User: The target is an HTH marR-type domain-containing protein from Candidatus Pacearchaeota, possibly just one domain of it.

Target sequence: MAARNLLKYREFVDTRILSDYLETARRIQEGFRITGSQLEVLLYVGNENCDGDISERDIRRSLNMSKSTTSVGISGLAEKGLAVKTRRATFSKVYVSLTVKGKGVYDAIKCGIPST

Starting nanobody, numbered sequentially along the chain: QVQLQESGGGLVQAGGSLRLSCAASGTTISRDIMGWYRQAPGKEREFVATIALGDLTFYADSVKGRFTISRDNAKNTVYLQMNSLKPEDTAVYYCAVDSEADPGYDYWGQGTQVTVSS

Folding the sequences together gives this model.
């Protein structure tokens, strides 16, 4: 169940589950040396899994983030080797995809909860 | 500068076990995020297991309960213990490191072949 879908169903929020989700997100951020915004961008790009390119604008609008927060999140992932920015020659549009390492982080999160 | 060398692969019957090793140089693995990936012929390289900071471990669904990632900081070596092996585990297994000292660089070993016969 995707976190975005859970937030759309107001009657289904269990505060215990929400607390566990927040703790899990914090542990993931610490374990992979990524920020909250970087985690959001990584998950969005991984979840979209589409044939088309994902633009910076798509990320910003879908996550309802400011332009600066989006840009910093993408650049931070790129600096860590988790994502690649690609600029198209014609409009200087920025597109984002995950690297093998970035996909590995995404798959780790998708497939399981960190063990203790 | 970072170099990774996998070993421990081979031919094993289904249900058997193997332990892969990844010896690292040029980095101190206690401060790194280490992972195992695999690639079968004609397929893309896929995630198998990761040991993140704080010794948090993550596994692909297909290997959970059968594979265990660990590290020995004194030997600067990461391990993948593979139990209850299946023919679908047949692949070249690669070790990867995400080093804090060289962010953005992809460091991979040369790979070790694991072949599981029925």
């Amino acid at each position: 169940m995707a976190a975005r879908n859970l937030l759309k169903y107001r009657e289904f929020v269990d505060t215990r589950i929400l607390s566990d989700y927040l703790e899990t997100a914090r542990r993931i951020q610490e374990g992979f040396r990524i920020t909250g915004s970087q985690l959001e961008v990584l998950l969005y790009v991984g979840n979209e899994n589409c044939d088309g390119d994902i633009s910076e604008r798509d990320i910003r609008r879908s996550l309802n983030m400011s332009k600066s927060t989006t840009s910093v999140g993408i650049s931070g992932l790129a600096e860590k080797g988790l994502a690649v920015k690609t600029r198209r020659a014609t409009f200087s549009k920025v597109y984002v995809s995950l690297t093998v390492k970035g996909k590995g982080v995404y798959d780790a999160i998708k497939c399981g909860i960190p063990s203790t | 500068q970072v170099q990774l060398q996998e070993s421990g692969g081979g031919l094993v019957q289904a249900g058997g076990s193997l332990r892969l090793s990844c010896a690292a140089s040029g980095t101190t693995i206690s401060r790194d995020i280490m992972g195992w990936y695999r690639q079968a012929p004609g397929k893309e390289r896929e995630f198998v297991a990761t040991i993140a900071l704080g010794d948090l471990t993550f596994y692909a669904d297909s290997v959970k309960g059968r594979f265990t990632i660990s590290r020995d900081n004194a030997k600067n070596t990461v391990y993948l213990q593979m139990n209850s092996l299946k023919p679908e585990d047949t692949a070249v297994y690669y070790c990867a490191v995400d080093s804090e000292a060289d962010p953005g660089y992809d460091y991979w070993g040369q790979g070790t072949q694991v072949t599981v016969s029925s």

How does this binder sit?

Model: Every structure and outcome here is computed, not measured. Binder I33, T50, A52 and F58 gather around target F32, at the end of a helix. Beside them, binder L53 and R31 make backbone hydrogen bonds to target G31 and R33, respectively. Framework residues Y37, F47, K64 and W108 lie along the target helix running from V100 to G112. In CDR3, binder D106 forms a salt bridge with target K101.

User: How would R31G/L53Y/F58Y change the interaction with the target?

Model: It is predicted to weaken it, so the starting design remains the current lead. Binder G31 in CDR1 keeps the backbone bond to target R33. In CDR2, Y53 retains the leucine's contacts and adds target E30, while Y58 adds target P114. These broader contacts don't explain the loss.

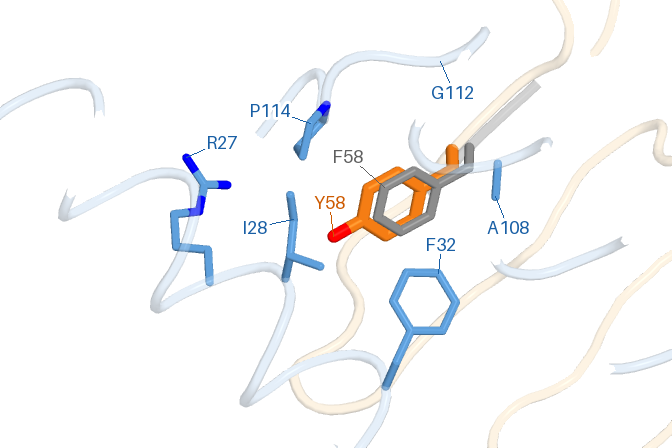
F58Y near target F32, A108 and P114, with the old side chain gray, the new one orange and target residues blue. Only one of the repeated predictions is pictured each time, with dashes for its possible hydrogen bonds; the discussion ignores those that don't recur across predictions.

User: Is the L53H/F58T version a better binder than the current lead?

Model: No, it is predicted to be far poorer, with no reliable placement on the target. Binder L53 rests against target G31 and R33, and binder F58 against target F32 and A108. A polar histidine and a small threonine probably cover these surfaces less well.

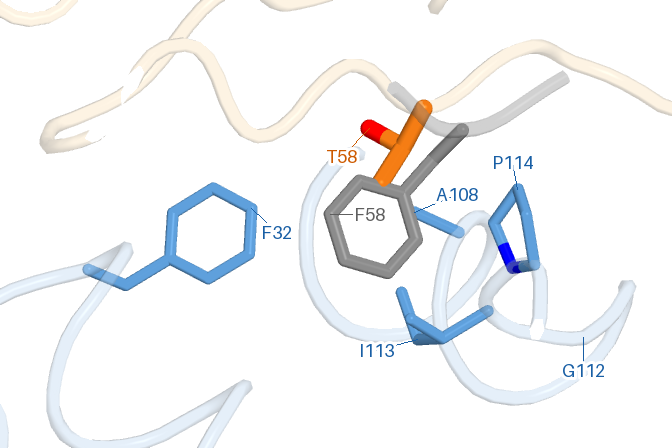
F58T beside target F32, A108 and G112.

User: Is this binder improved by I33L/L56F/Y105G?

Model: It appears not; predicted binding worsens sharply, and the pose becomes uncertain. In the current lead, I33 meets target F32, L56 meets target R27, and the Y105 backbone bonds to target K101. Reshaping the hydrophobic side chains could spoil the fit, and glycine could loosen CDR3.

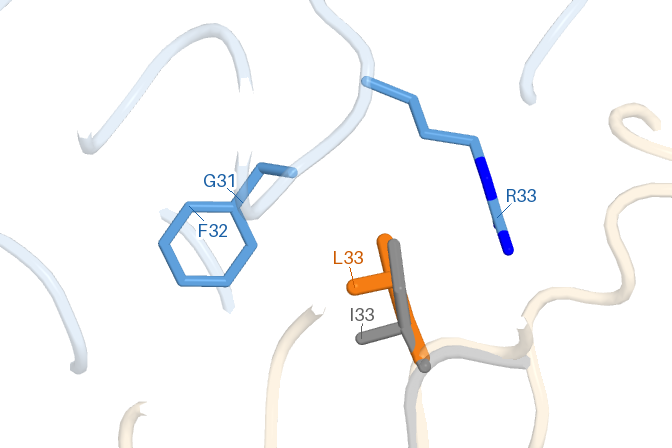
I33L next to target G31, F32 and R33.

User: How would L53S/P103G change the interaction?

Model: It would weaken it greatly, according to the prediction, and no dependable pose emerges. Serine lacks the greasy bulk that binder L53 lays against target G31 and R33. Binder P103 only grazes target E79 and K80, but its ring may keep CDR3 in shape.

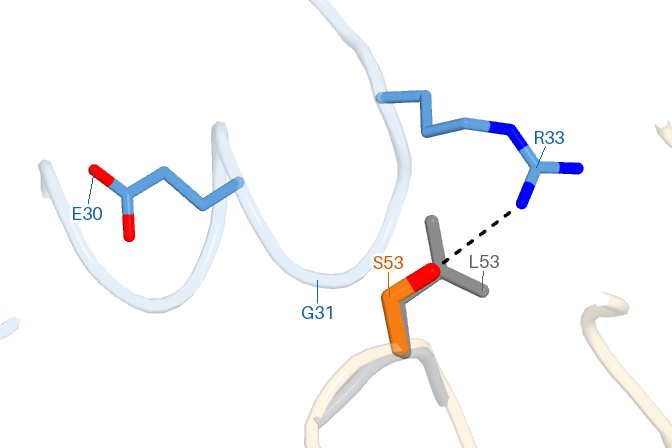
L53S with target E30, G31 and R33.

User: Does I33T/Y59R/V97L make a better binder than the current lead?

Model: No, a much poorer one is predicted, without a trustworthy pose. Binder Y59 in CDR2 just brushes target C111, and V97 in CDR3 has no lasting contact. I33T puts a hydroxyl where a hydrocarbon meets target F32, a plausible cost, though the other substitutions could disturb the nanobody itself.

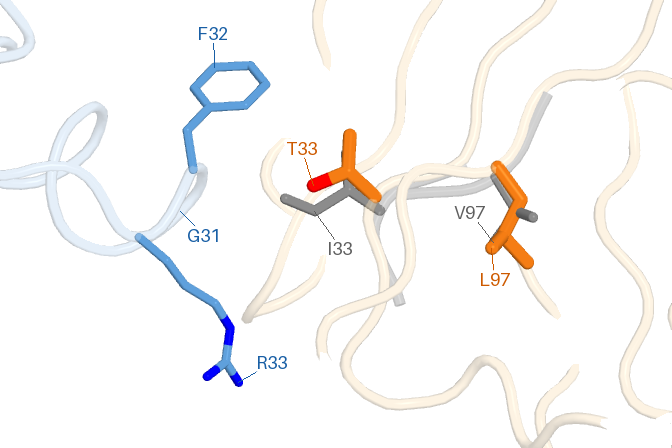
I33T and V97L, shown with target G31, F32 and R33.

User: Is the binder improved by F58W/D106Y?

Model: It appears not; modelled binding worsens. Binder W58 keeps target F32 and A108, reaches P114 and hydrogen-bonds to the G112 backbone. Binder Y106 leans on target K101 in place of the salt bridge, and binder Y105 loses its backbone bond to that lysine. The losses may outweigh the gains, but neither substitution is tested alone.

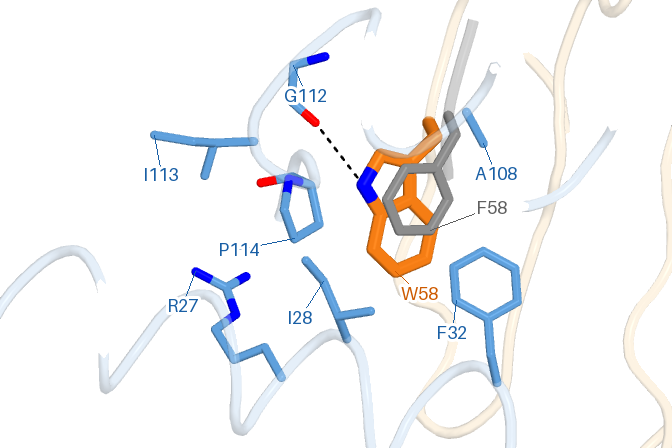
F58W among target F32, A108, G112 and P114.

User: What would L53H/D98Y do to the interaction?

Model: It is expected to weaken it, and the binder's position is left in doubt. Histidine again replaces the leucine against target G31 and R33. Binder D98, in CDR3, only skims target R33, K80 and K101, but tyrosine removes a negative charge that probably suits those basic neighbours.

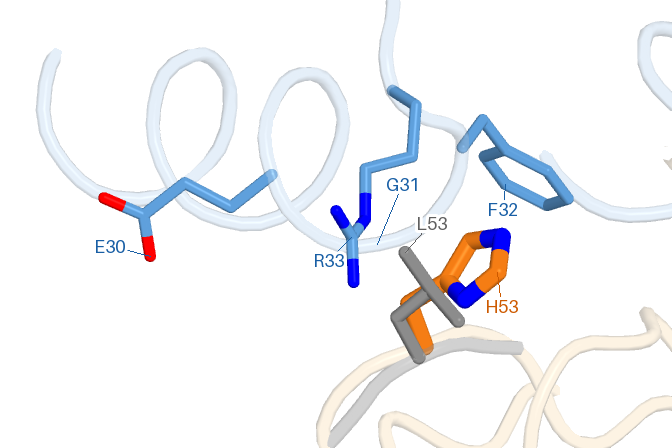
L53H alongside target E30, G31, F32 and R33.

User: Is the A52P/Y59P/G104L version a better binder than the current lead?

Model: No, it is predicted to be poorer, and its pose is unresolved. Binder A52 tucks against target G31 and F32, and binder G104 shares a backbone hydrogen bond with target E79. Prolines could distort CDR2, while leucine may restrict a CDR3 conformation that glycine allows.

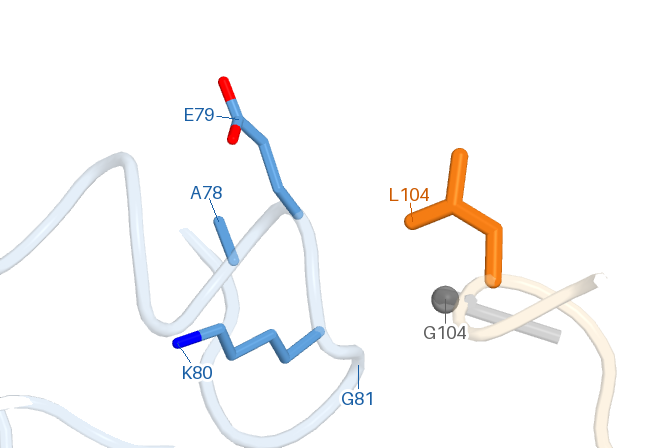
G104L near target E79, K80 and G81.

User: Is this binder improved by D32E/M34V?

Model: It appears so; predicted binding improves, and this design becomes the current lead. Binder position 32 only grazes target R33 with either acid, and position 34 has no steady contact before or after. Their own contacts don't explain the gain. Position 34 usually points into a nanobody's core, so valine might adjust how CDR1 sits.

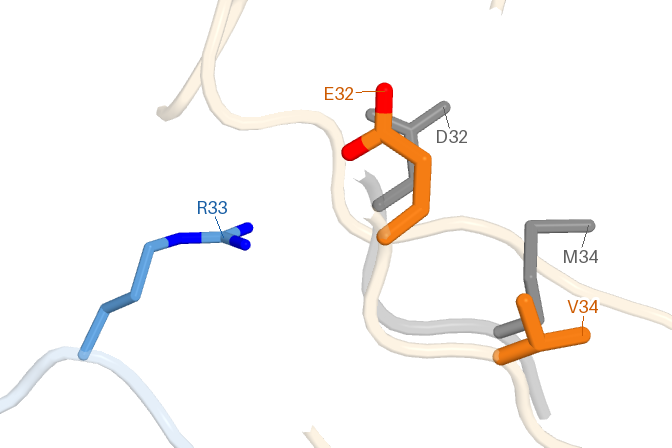
D32E and M34V, with target R33.

User: How would Y59F/V97T/P103N change the interaction?

Model: It is predicted to weaken it severely, leaving no credible pose. In the current lead, P103 rests on target K80, while Y59 and V97 make little or no contact. Asparagine gives up the proline's rigidity, and threonine adds polarity at the base of CDR3; either might unsettle the loop.

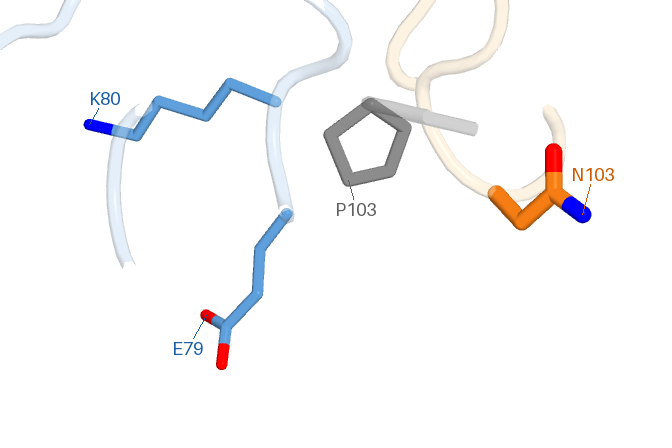
P103N, overlaid on the earlier design's pose, near target E79 and K80.

User: Is the I33S/L53S/D106L version a better binder than the current lead?

Model: No, it is computed to be far poorer and cannot be placed with confidence. Binder I33 now touches target R33 as well as F32, and L53 covers target G31 and R33. The serines would strip hydrophobic cover from this patch, while D106L removes the salt bridge to target K101.

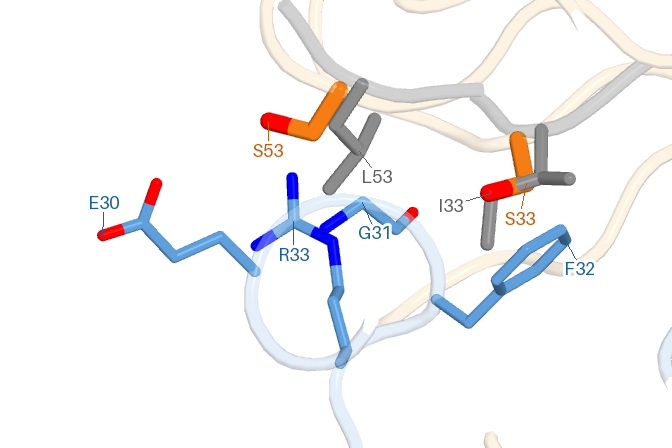
L53S and I33S around target G31, F32 and R33.

User: Is the binder improved by L53Y/D98E?

Model: It appears not; predicted binding falls steeply, and the pose is unreliable. In the current lead, D98 makes a backbone hydrogen bond to target R33 and a salt bridge with target K101. Glutamate keeps the charge but may be too long. Y53 was compatible with a pose earlier, which casts suspicion on D98E without proving it responsible.

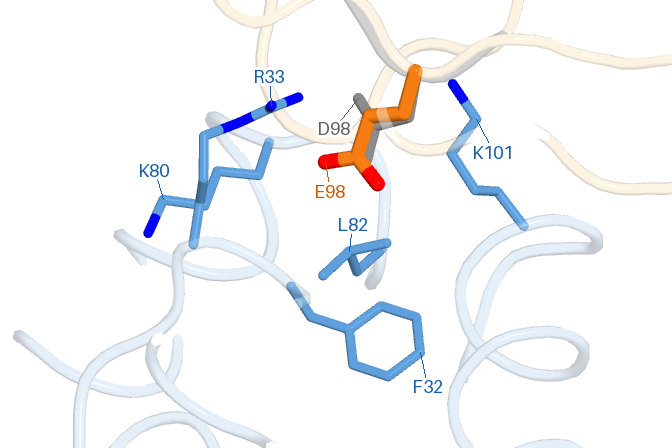
D98E, superimposed on the earlier design's pose, with target R33, K80 and K101.

User: How would E32D/S99P/D106Y change the interaction?

Model: It is predicted to strengthen it, making this the current lead. The restored binder D32 and the new P99 only brush target R33, like their predecessors. Binder Y106 trades the salt bridge for packing against target K101, and binder P103 gains a backbone bond to that lysine. Binder E100 loses target R33, and binder G104 loses its bond to target E79.

Proline may favor this rearranged CDR3. D106Y also appeared in a weaker design, so its value may depend on its neighbours.

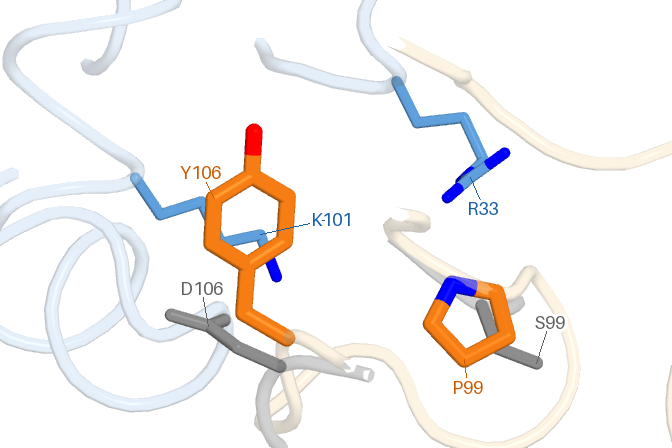
D106Y and S99P, with target R33 and K101.

User: Is the P103L/G104E version a better binder than the current lead?

Model: No, the prediction is much poorer, with no convincing pose. The backbone of binder P103 bonds to target K101, and binder G104 lies lightly against target E79, K80, G81 and K101. Replacing both proline and glycine probably alters the loop's shape, and the new acid may be repelled by target E79.

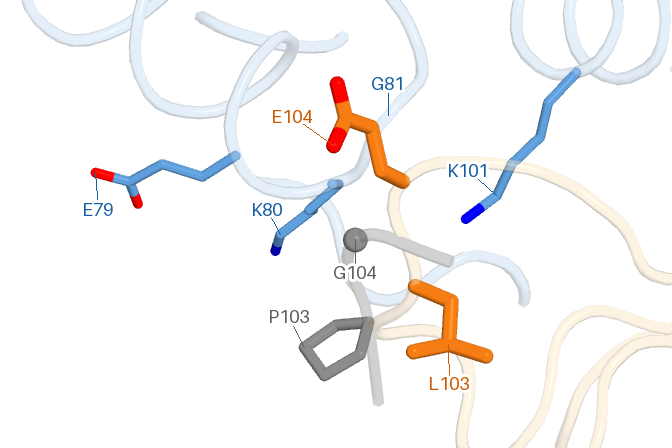
P103L and G104E near target E79, K80, G81 and K101.

User: Is this binder improved by F58I/D98W?

Model: It appears not; computed binding is far worse, and the placement is doubtful. In the current lead, F58 spans target F32, A108, I109 and G112, while D98 forms salt bridges with target R33 and K101. Isoleucine lacks the broad ring, and bulky, neutral tryptophan cannot make those ionic pairs.

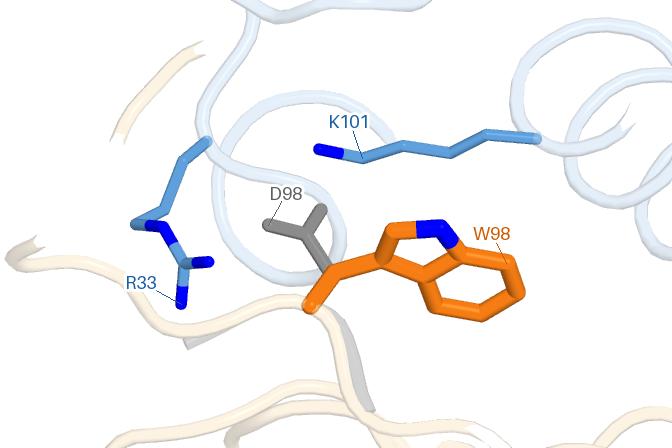
D98W, laid over the earlier design's pose, with target R33 and K101.

User: How would D32S/F58L/D98T change the interaction?

Model: It is expected to weaken it greatly. Binder T98 hydrogen-bonds to target K101, but the salt bridges and the backbone bond to target R33 disappear. Binder L58 no longer reaches target I109. Binder S32 and I33 lose touch with target R33, although binder E100 regains it. Lost charge pairing and thinner packing probably both contribute.

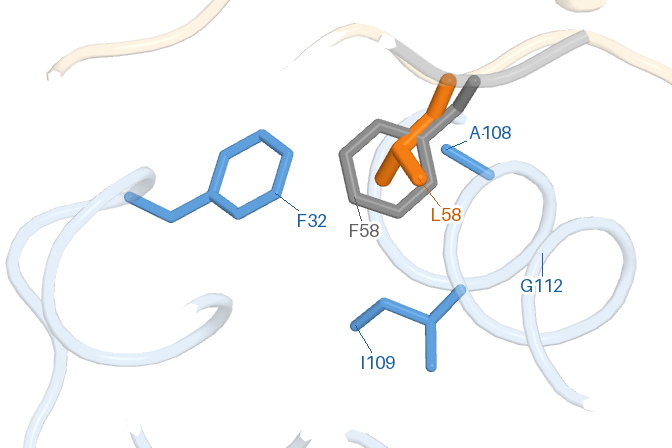
F58L against target F32, A108, I109 and G112.

User: Which design is best overall, and what does this target want?

Model: The best carries M34V/S99P/D106Y relative to the start. It is predicted to bind far better, with moderate confidence in the modelled interface.

Final sequence: QVQLQESGGGLVQAGGSLRLSCAASGTTISRDIVGWYRQAPGKEREFVATIALGDLTFYADSVKGRFTISRDNAKNTVYLQMNSLKPEDTAVYYCAVDPEADPGYYYWGQGTQVTVSS

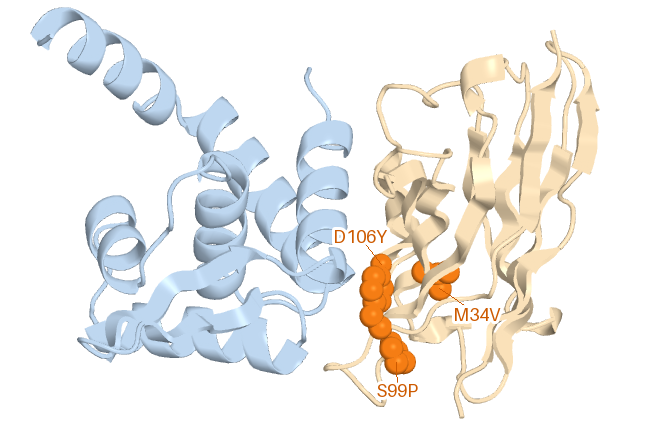
The final complex, with the target pale blue, the binder pale orange and side chains that differ from the start as orange spheres.

The predictions favor hydrophobic cover around target G31 and F32: isoleucine at binder position 33, alanine at 52, leucine at 53, and phenylalanine at 58, whose ring also reaches the target helix at A108. The binder's framework lies along that same helix.

At the basic pair of target R33 and K101, they favor a short acid, binder D98. Target K101 also takes backbone bonds from binder P103 and Y105 and packing from Y106. Binder V34 and P99 may help by shaping the loops, while P103 and G104 look worth preserving.

Because substitutions always come in groups, each preference is an inference. The predictions argue against small or polar side chains at binder 33 and 53, resizing F58, replacing D98 even with glutamate, and assuming that extra contacts mean tighter binding.